# Nanobody variants against a HicA family toxin

The target was a bacterial addiction module toxin of the HicA family.

Target sequence: MPRLRRLSAREILRILRVFGFSVVATRGSHAKLKRKIEGGPPQILTVPLHRELAPGTVQAIYRQALRFVSEEELRPHFYGPD

Starting nanobody, numbered sequentially along the chain rather than by an antibody scheme: QVQLVESGGGLVQPGGSLRLSCAASGFTFSRYVMNWVRQPPGKGLEWVSAISSKGKSKYYADSVEGRFTIIRDNDKKMVYLQMTSLKTEDTAVYYCARVRPYSPSDSEPINAPEGQGTQVTVSS

Folding the sequences together gives this model.
Amino acid sequence: MPRLRRLSAREILRILRVFGFSVVATRGSHAKLKRKIEGGPPQILTVPLHRELAPGTVQAIYRQALRFVSEEELRPHFYGPD
Amino acid sequence: QVQLVESGGGLVQPGGSLRLSCAASGFTFSRYVMNWVRQPPGKGLEWVSAISSKGKSKYYADSVEGRFTIIRDNDKKMVYLQMTSLKTEDTAVYYCARVRPYSPSDSEPINAPEGQGTQVTVSS
Repeated sequence: MPRLRRLSAREILRILRVFGFSVVATRGSHAKLKRKIEGGPPQILTVPLHRELAPGTVQAIYRQALRFVSEEELRPHFYGPD
Repeated sequence: QVQLVESGGGLVQPGGSLRLSCAASGFTFSRYVMNWVRQPPGKGLEWVSAISSKGKSKYYADSVEGRFTIIRDNDKKMVYLQMTSLKTEDTAVYYCARVRPYSPSDSEPINAPEGQGTQVTVSS
């Protein structure tokens, strides 16, 4: 089974950037990321900016992003090879 | 062997148009999100645009939105950047890039250029 990668907040922001999400605000310890789409409301993600992210937090960010990015495209960045 | 070959750059006046092309080979093109990135003179790489692997979703940096259009043709293994209303600040070497899976052993960005790029110069 592929394993969830140990990703920092910085690495997650870099991953999401290549899918078009950019940080538009920081509120408390969280970054708000936004991606514009044609013909619809902007897509919003929230990423905790803690120094270390627990595996459950990384997985929650992954599931949040799956609302907007296909699993085929997103999974290789969050999970290692089999 | 992975190859990305950018072309279509040139010298244009402000307000002009160009269409950049990127020919891909050596990988399963239809499985990858593709980016355009650019390097202005004396500066680092700047993300410009992304297109989903099947071409359904397109995204742009704020500085180019409304002026640039990204297009892909998975049958021909091509990605294009249609540029209109060009400005002097668009002057850069433009690269297409595939978005590779994150790897902690790889020091390169996941959208690092793999080709030579194509020069776009916007000048009066």

All structures and effects on binding were computed, and none was measured.

## Step 1: A50W

Following A50W, the complex with the target was predicted to be less stable. Binder A50 had only grazed V18, on a target helix, and with tryptophan in its place no reliable binding arrangement emerged. The large indole ring may have needed more room than the space beside the helix offered. The starting design remained the parent sequence.

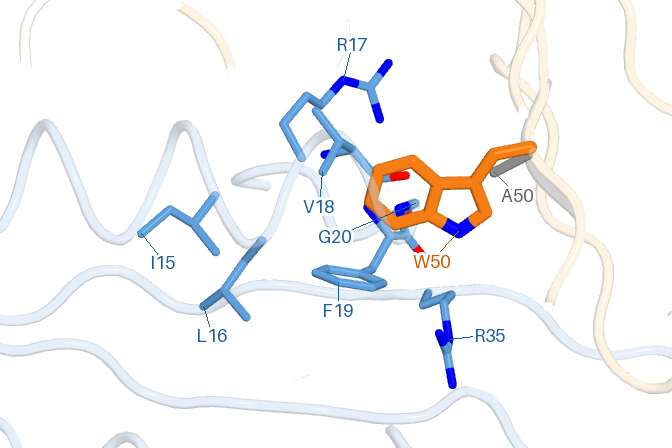
A50W overlaid on the parent's pose, with the old side chain in gray, the new one in orange and target residues, including V18, F19 and R35, in blue. Dashes in these pictures mark polar contacts in a single prediction; the text counts only contacts that most of the models share.

## Step 2: V33W

In the V33W variant, predicted recognition of the target was poorer. Binder V33 had rested against target F19 and E73, both in helices, whereas the tryptophan variant could not be placed with confidence. Both side chains are hydrophobic, so the difficulty probably lay in size and shape. Valine was retained.

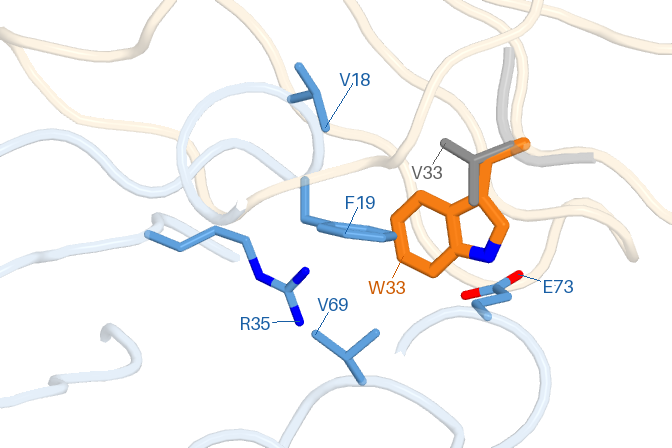
V33W overlaid on the parent's pose, with target V18, F19, R35, V69 and E73.

## Step 3: N111M

In the presence of N111M, modelled binding to the target appeared diminished. Binder N111 had lain against target V18. Methionine might seem a natural partner for a valine, but the variant's position on the target was uncertain. The shorter, polar asparagine may have fitted its surroundings better, and the change was dropped.

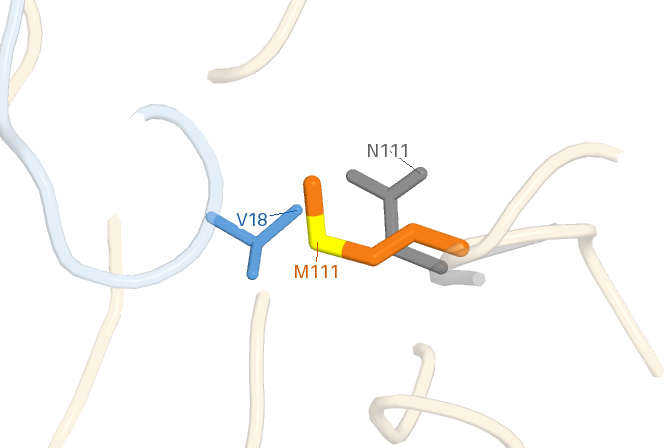
N111M overlaid on the parent's pose, beside target V18.

## Step 4: I110P

In the I110P variant, the bond with the target was predicted to be far stronger than in the parent sequence. Binder I110 had touched target I15 and V18, and proline kept only the contact with V18. Elsewhere, binder S53 stopped packing against target E73.

These losses did not explain the gain. Proline restricts the backbone, so it may have held the nanobody's long third binding loop in a shape suited to the target helix. The I110P variant became the parent sequence.

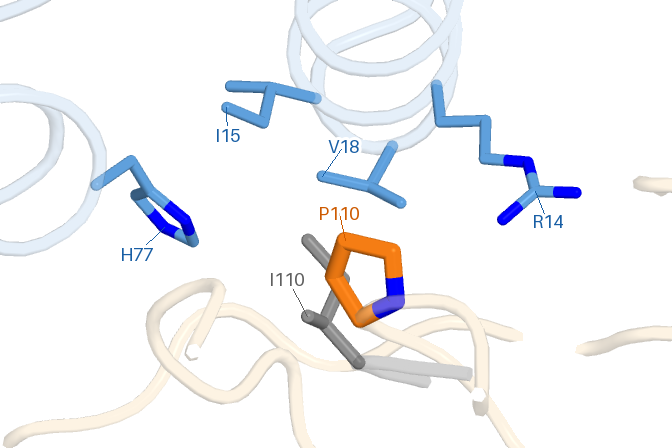
I110P with target R14, I15, V18 and H77.

## Step 5: N35D

Following N35D, the computed complex was much less stable. Binder N35 had made a hydrogen bond to the backbone of target V18, and the aspartate variant had no dependable placement. Aspartate has nearly the same shape as asparagine, but it is negatively charged and cannot donate a hydrogen bond to a backbone carbonyl. Either difference could have mattered, and N35 was kept.

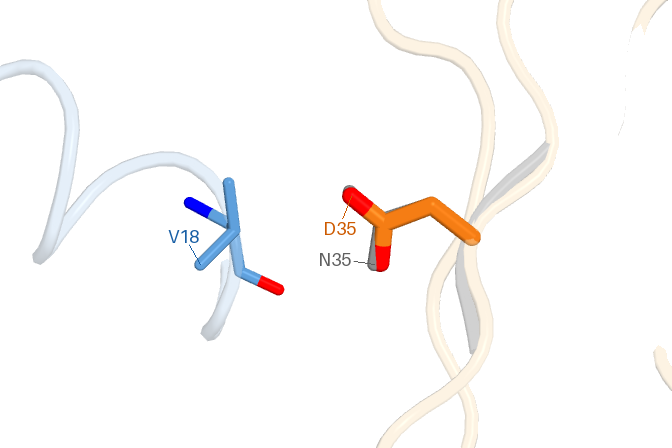
N35D overlaid on the parent's pose, beside target V18.

## Step 6: N35S

In the N35S variant, recognition of the target was predicted to be much poorer, and the binding geometry was again unresolved. Serine is neutral and can donate a hydrogen bond, but it was probably too short to reach the backbone of target V18. Together with the aspartate result, this suggested that binder position 35 needed both the reach and the donor group of asparagine. The change was discarded.

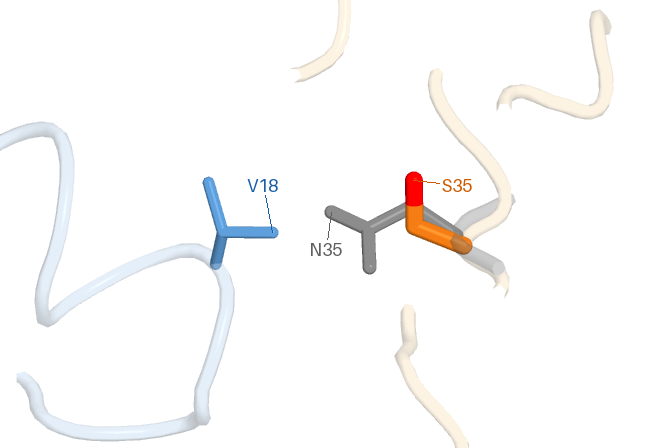
N35S beside target V18.

## Step 7: Y32H

In the presence of Y32H, predicted binding to the target appeared enhanced. Neither tyrosine nor histidine at binder position 32 touched the target consistently, so the contacts offered no explanation. The smaller ring may have acted indirectly, perhaps by influencing how the neighbouring binder residue V33 was presented. Y32H was carried forward, making Y32H/I110P the parent sequence.

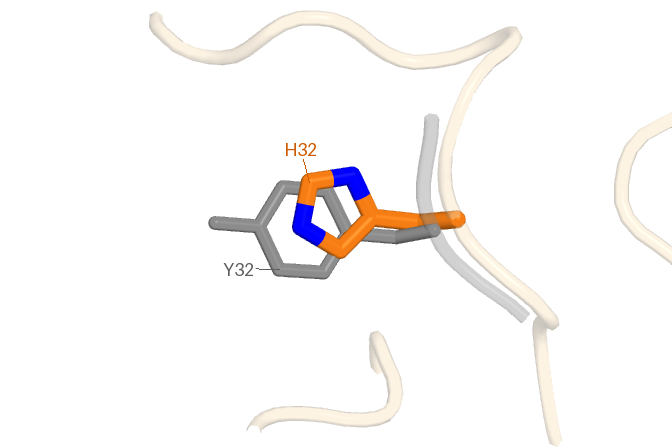
Y32H, with no target residue near enough to be drawn.

## Step 8: V33A

In the V33A variant, the modelled bond with the target was far weaker than in the parent sequence. Alanine lacks the branched tip with which binder V33 had met target F19 and E73, and no convincing complex was obtained. Since tryptophan had also fared worse, the site seemed to need a side chain that filled it without crowding it. Valine stayed.

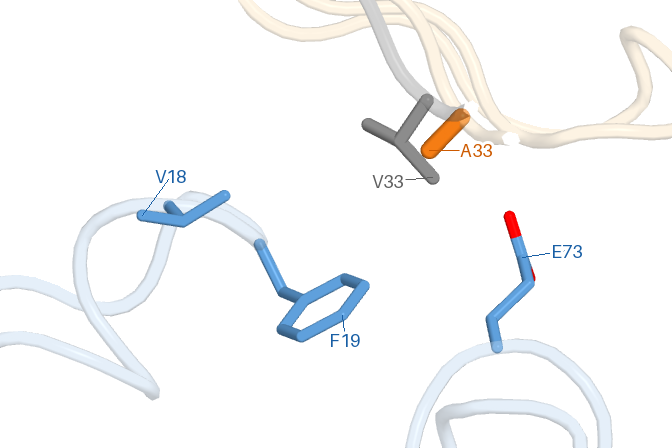
V33A with target V18, F19 and E73.

## Step 9: P104S

Following P104S, the complex with the target was expected to be more stable. Binder position 104 made no lasting contact with the target before or after the change, but its neighbours' contacts shifted. Binder P101 came to rest against target H77, while binder Y102 lost its hydrogen bond to target E11.

Removing the proline may have let this stretch of the loop settle against the target helix carrying H77. The parent sequence became Y32H/P104S/I110P.

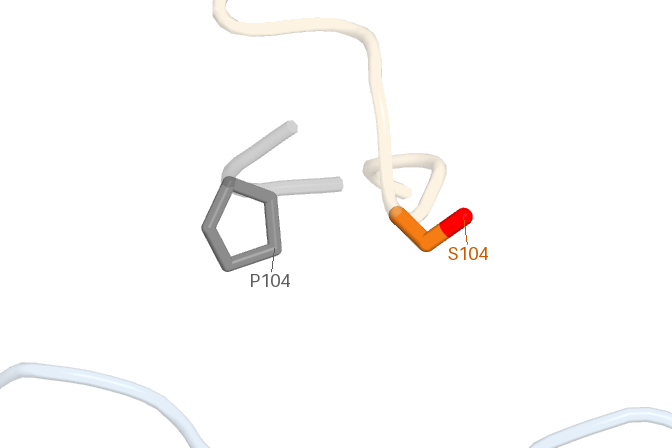
P104S, with the previous binder overlaid on the new pose and no target residue close enough to show.

## Step 10: S52Y

In the S52Y variant, computed recognition of the target was poorer. Binder S52 had only brushed target E73. Tyrosine reached further, packing against target F19 and E73 and forming hydrogen bonds to target R35 and the backbone of F19. However, the backbone of binder S53 lost its hydrogen bond to target E73.

The ring may have gained its contacts by pushing the loop out of a more valuable interaction. The change was not kept.

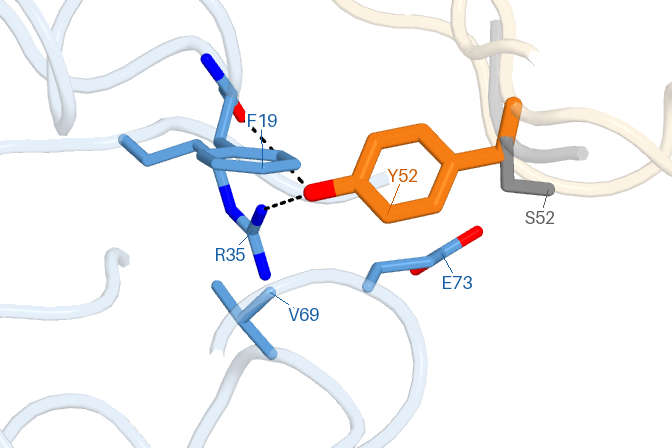
S52Y with target F19, R35, V69 and E73.

## Step 11: S52D

In the presence of S52D, predicted binding appeared essentially unaffected. Where the binder's serine had made only slight contact, aspartate placed a negative charge near the likewise negative target E73. Solvent may have screened the repulsion, and the comparison with tyrosine suggested that bulk mattered more than charge here. With no clear gain, the parent sequence kept S52.

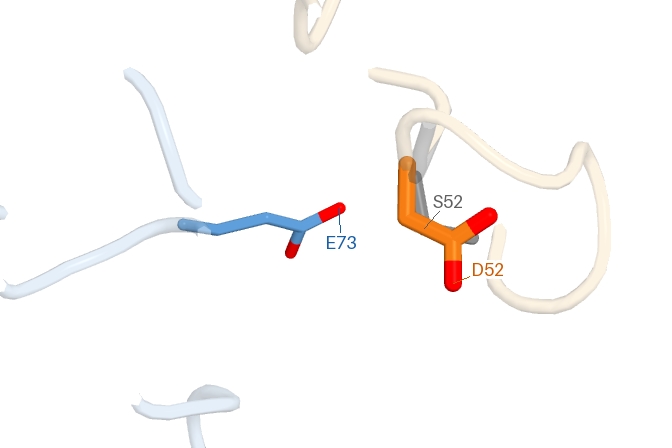
S52D beside target E73.

## Step 12: R100Q

In the R100Q variant, the bond with the target was predicted to be much weaker than in the parent sequence. Binder R100 had made only marginal contact with target H77, yet the glutamine variant could not be positioned reliably. So light a contact did not account for so large a loss. Arginine may instead have supported the shape of the binder's own loop or supplied a useful positive charge, and it was retained.

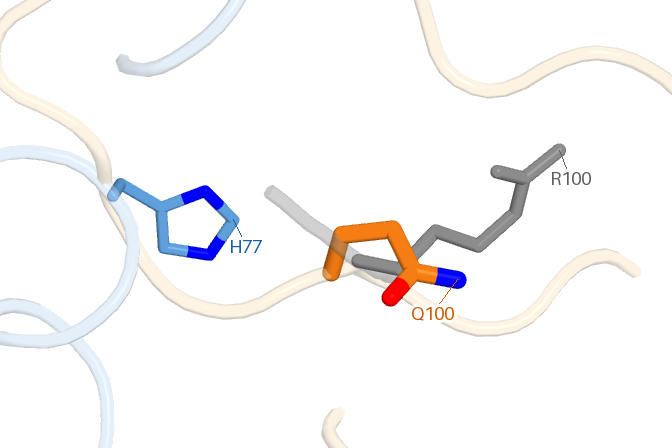
R100Q overlaid on the parent's pose, beside target H77.

## Step 13: Y59Q

Following Y59Q, the modelled complex was far less stable. Binder Y59 had both lain against and hydrogen-bonded to R35, on a target strand, and with glutamine the arrangement of the complex became uncertain. Glutamine can form hydrogen bonds, but it lacks the broad aromatic face that often suits an arginine, which may explain the loss. Tyrosine remained in place.

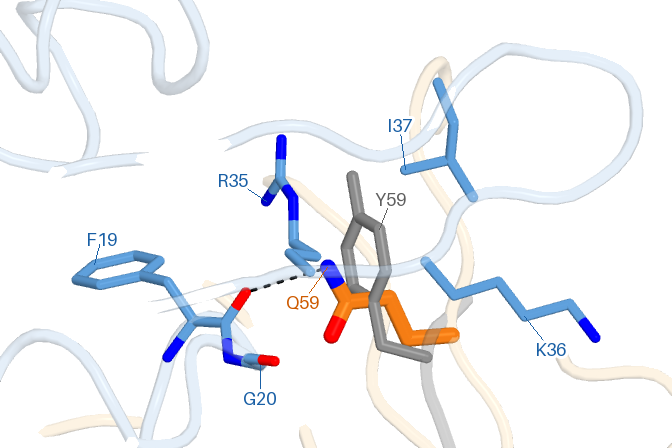
Y59Q with target F19, G20, R35, K36 and I37.

## Step 14: S107M

In the S107M variant, recognition of the target was expected to be poorer. Neither side chain at binder position 107 engaged the target steadily. Elsewhere in the loop, binder Y102 gained a hydrogen bond to target R14, while binder P101 lost the contact with target H77 that had appeared with P104S. Both results were consistent with that packing being useful, although neither isolated it. The change was set aside.

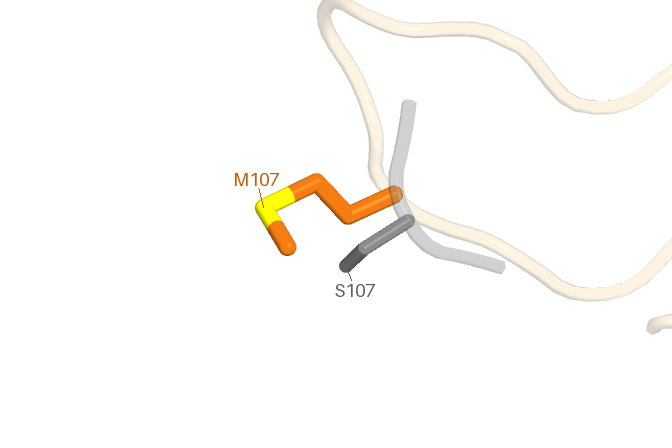
S107M, with no target residue within drawing distance.

## Step 15: R100H

In the presence of R100H, computed binding appeared greatly diminished. As with glutamine, no trustworthy placement was found, and the faint contact between binder R100 and target H77 left the result unexplained. Histidine and glutamine are both shorter than arginine, and neither normally carries a full positive charge, so length, charge or both may have been needed. R100 stayed.

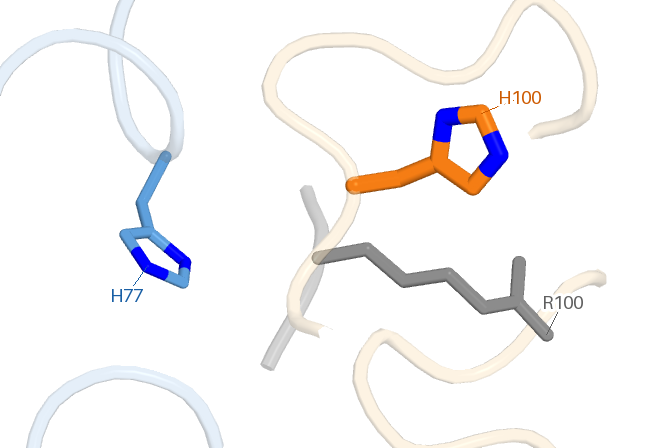
R100H beside target H77.

## Step 16: V33E

In the V33E variant, the predicted bond with the target was far weaker than in the parent sequence. Binder V33 had sat against target F19 and E73, and the variant gave no well-defined complex. Glutamate would have brought a negative charge next to a nonpolar ring and another acidic side chain. Along with tryptophan and alanine, it pointed to a need for a medium-sized hydrophobic residue. The change was rejected.

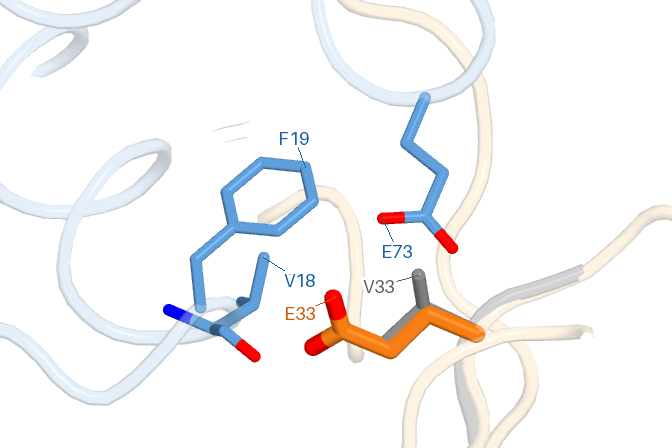
V33E overlaid on the parent's pose, with target V18, F19 and E73.

## Step 17: S53Y

Following S53Y, the complex was computed to be less stable. Binder S53 had hydrogen-bonded to target E73 through both its backbone and its side chain. Tyrosine kept the backbone bond but lost the other, instead leaning on target E72 and E73 and bonding to the backbone of E72. Binder R31 also gained a salt bridge with target E72, while binder V33 lost contact with target F19.

The new contacts around target E72 apparently did not repay those given up, and serine was kept.

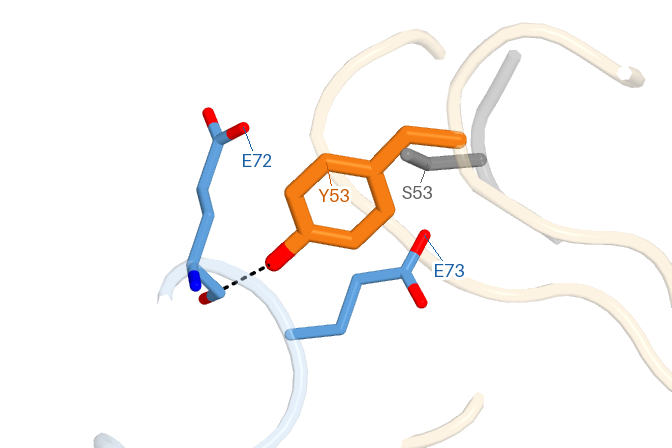
S53Y with target E72 and E73.

## Step 18: K54M

In the K54M variant, predicted recognition of the target was intact, at about the level of the parent sequence. Binder K54 had scarcely reached target E72, and methionine made no persistent contact. Although lysine and glutamate carry opposite charges, this loose pairing seemed to contribute little. The parent sequence was left unchanged.

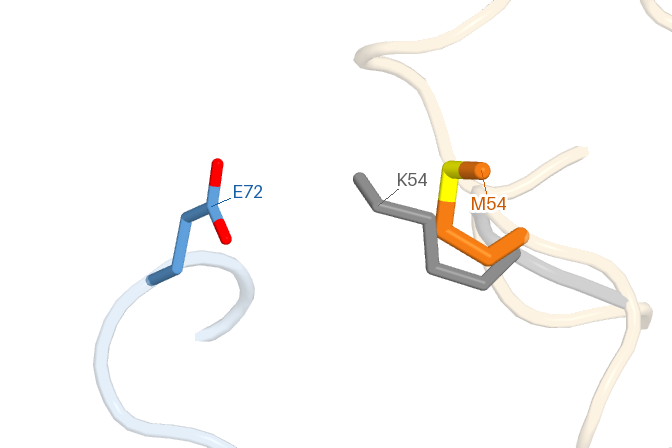
K54M beside target E72.

## The final design

The best design was Y32H/P104S/I110P. It was predicted to bind far better than the starting nanobody, and its interface was modelled with confidence.

Final sequence: QVQLVESGGGLVQPGGSLRLSCAASGFTFSRHVMNWVRQPPGKGLEWVSAISSKGKSKYYADSVEGRFTIIRDNDKKMVYLQMTSLKTEDTAVYYCARVRPYSSSDSEPPNAPEGQGTQVTVSS

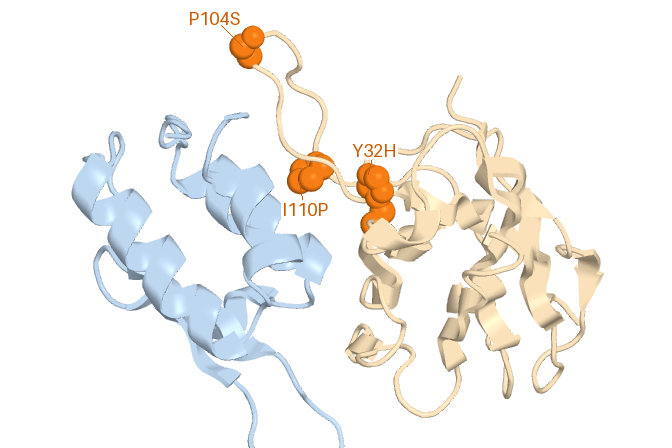
The whole final complex, with the target in pale blue, the binder in pale orange and the side chains changed by Y32H/P104S/I110P as orange spheres.

## What the predictions favored

The modelled interface centred on the target helix carrying V18. Binder N35, V99, P110 and N111 gathered around that valine, with P110 also touching target R14 and I15 in the final design, and binder W47 lay against target R17 and G20. Binder Y102 rested on target E11 and I15 and bonded through its backbone to target R5. Binder P101 met target P76 and H77, and binder D62 formed a salt bridge with target K36. Binder W47, D62, V99, P101 and Y102 were never varied, so their side-chain preferences remained untested.

Among the contacting binder positions that were varied, the predictions favored a compact hydrophobic valine at 33 against target F19 and E73, and an asparagine at 35 able to reach the backbone of target V18. They also favored a small hydrogen-bonding serine at 53 for target E73, an aromatic tyrosine at 59 for target R35, and asparagine over methionine at 111.

Other preferences probably reflected the shape of the binder's loops. Proline at 110 gave the largest predicted gain, and histidine at 32, arginine at 100 and serine at 104 and 107 were favored despite little or no direct contact.

The predictions disfavored large aromatic residues at binder positions 33, 50, 52 and 53, even where they added contacts, as well as acidic or undersized residues at 33 and 35. Aspartate at 52 and methionine at 54 were tolerated without benefit. Overall, they favored preserving the close fit around target V18, F19, R35 and E73 while adjusting the loops that presented the contacting residues.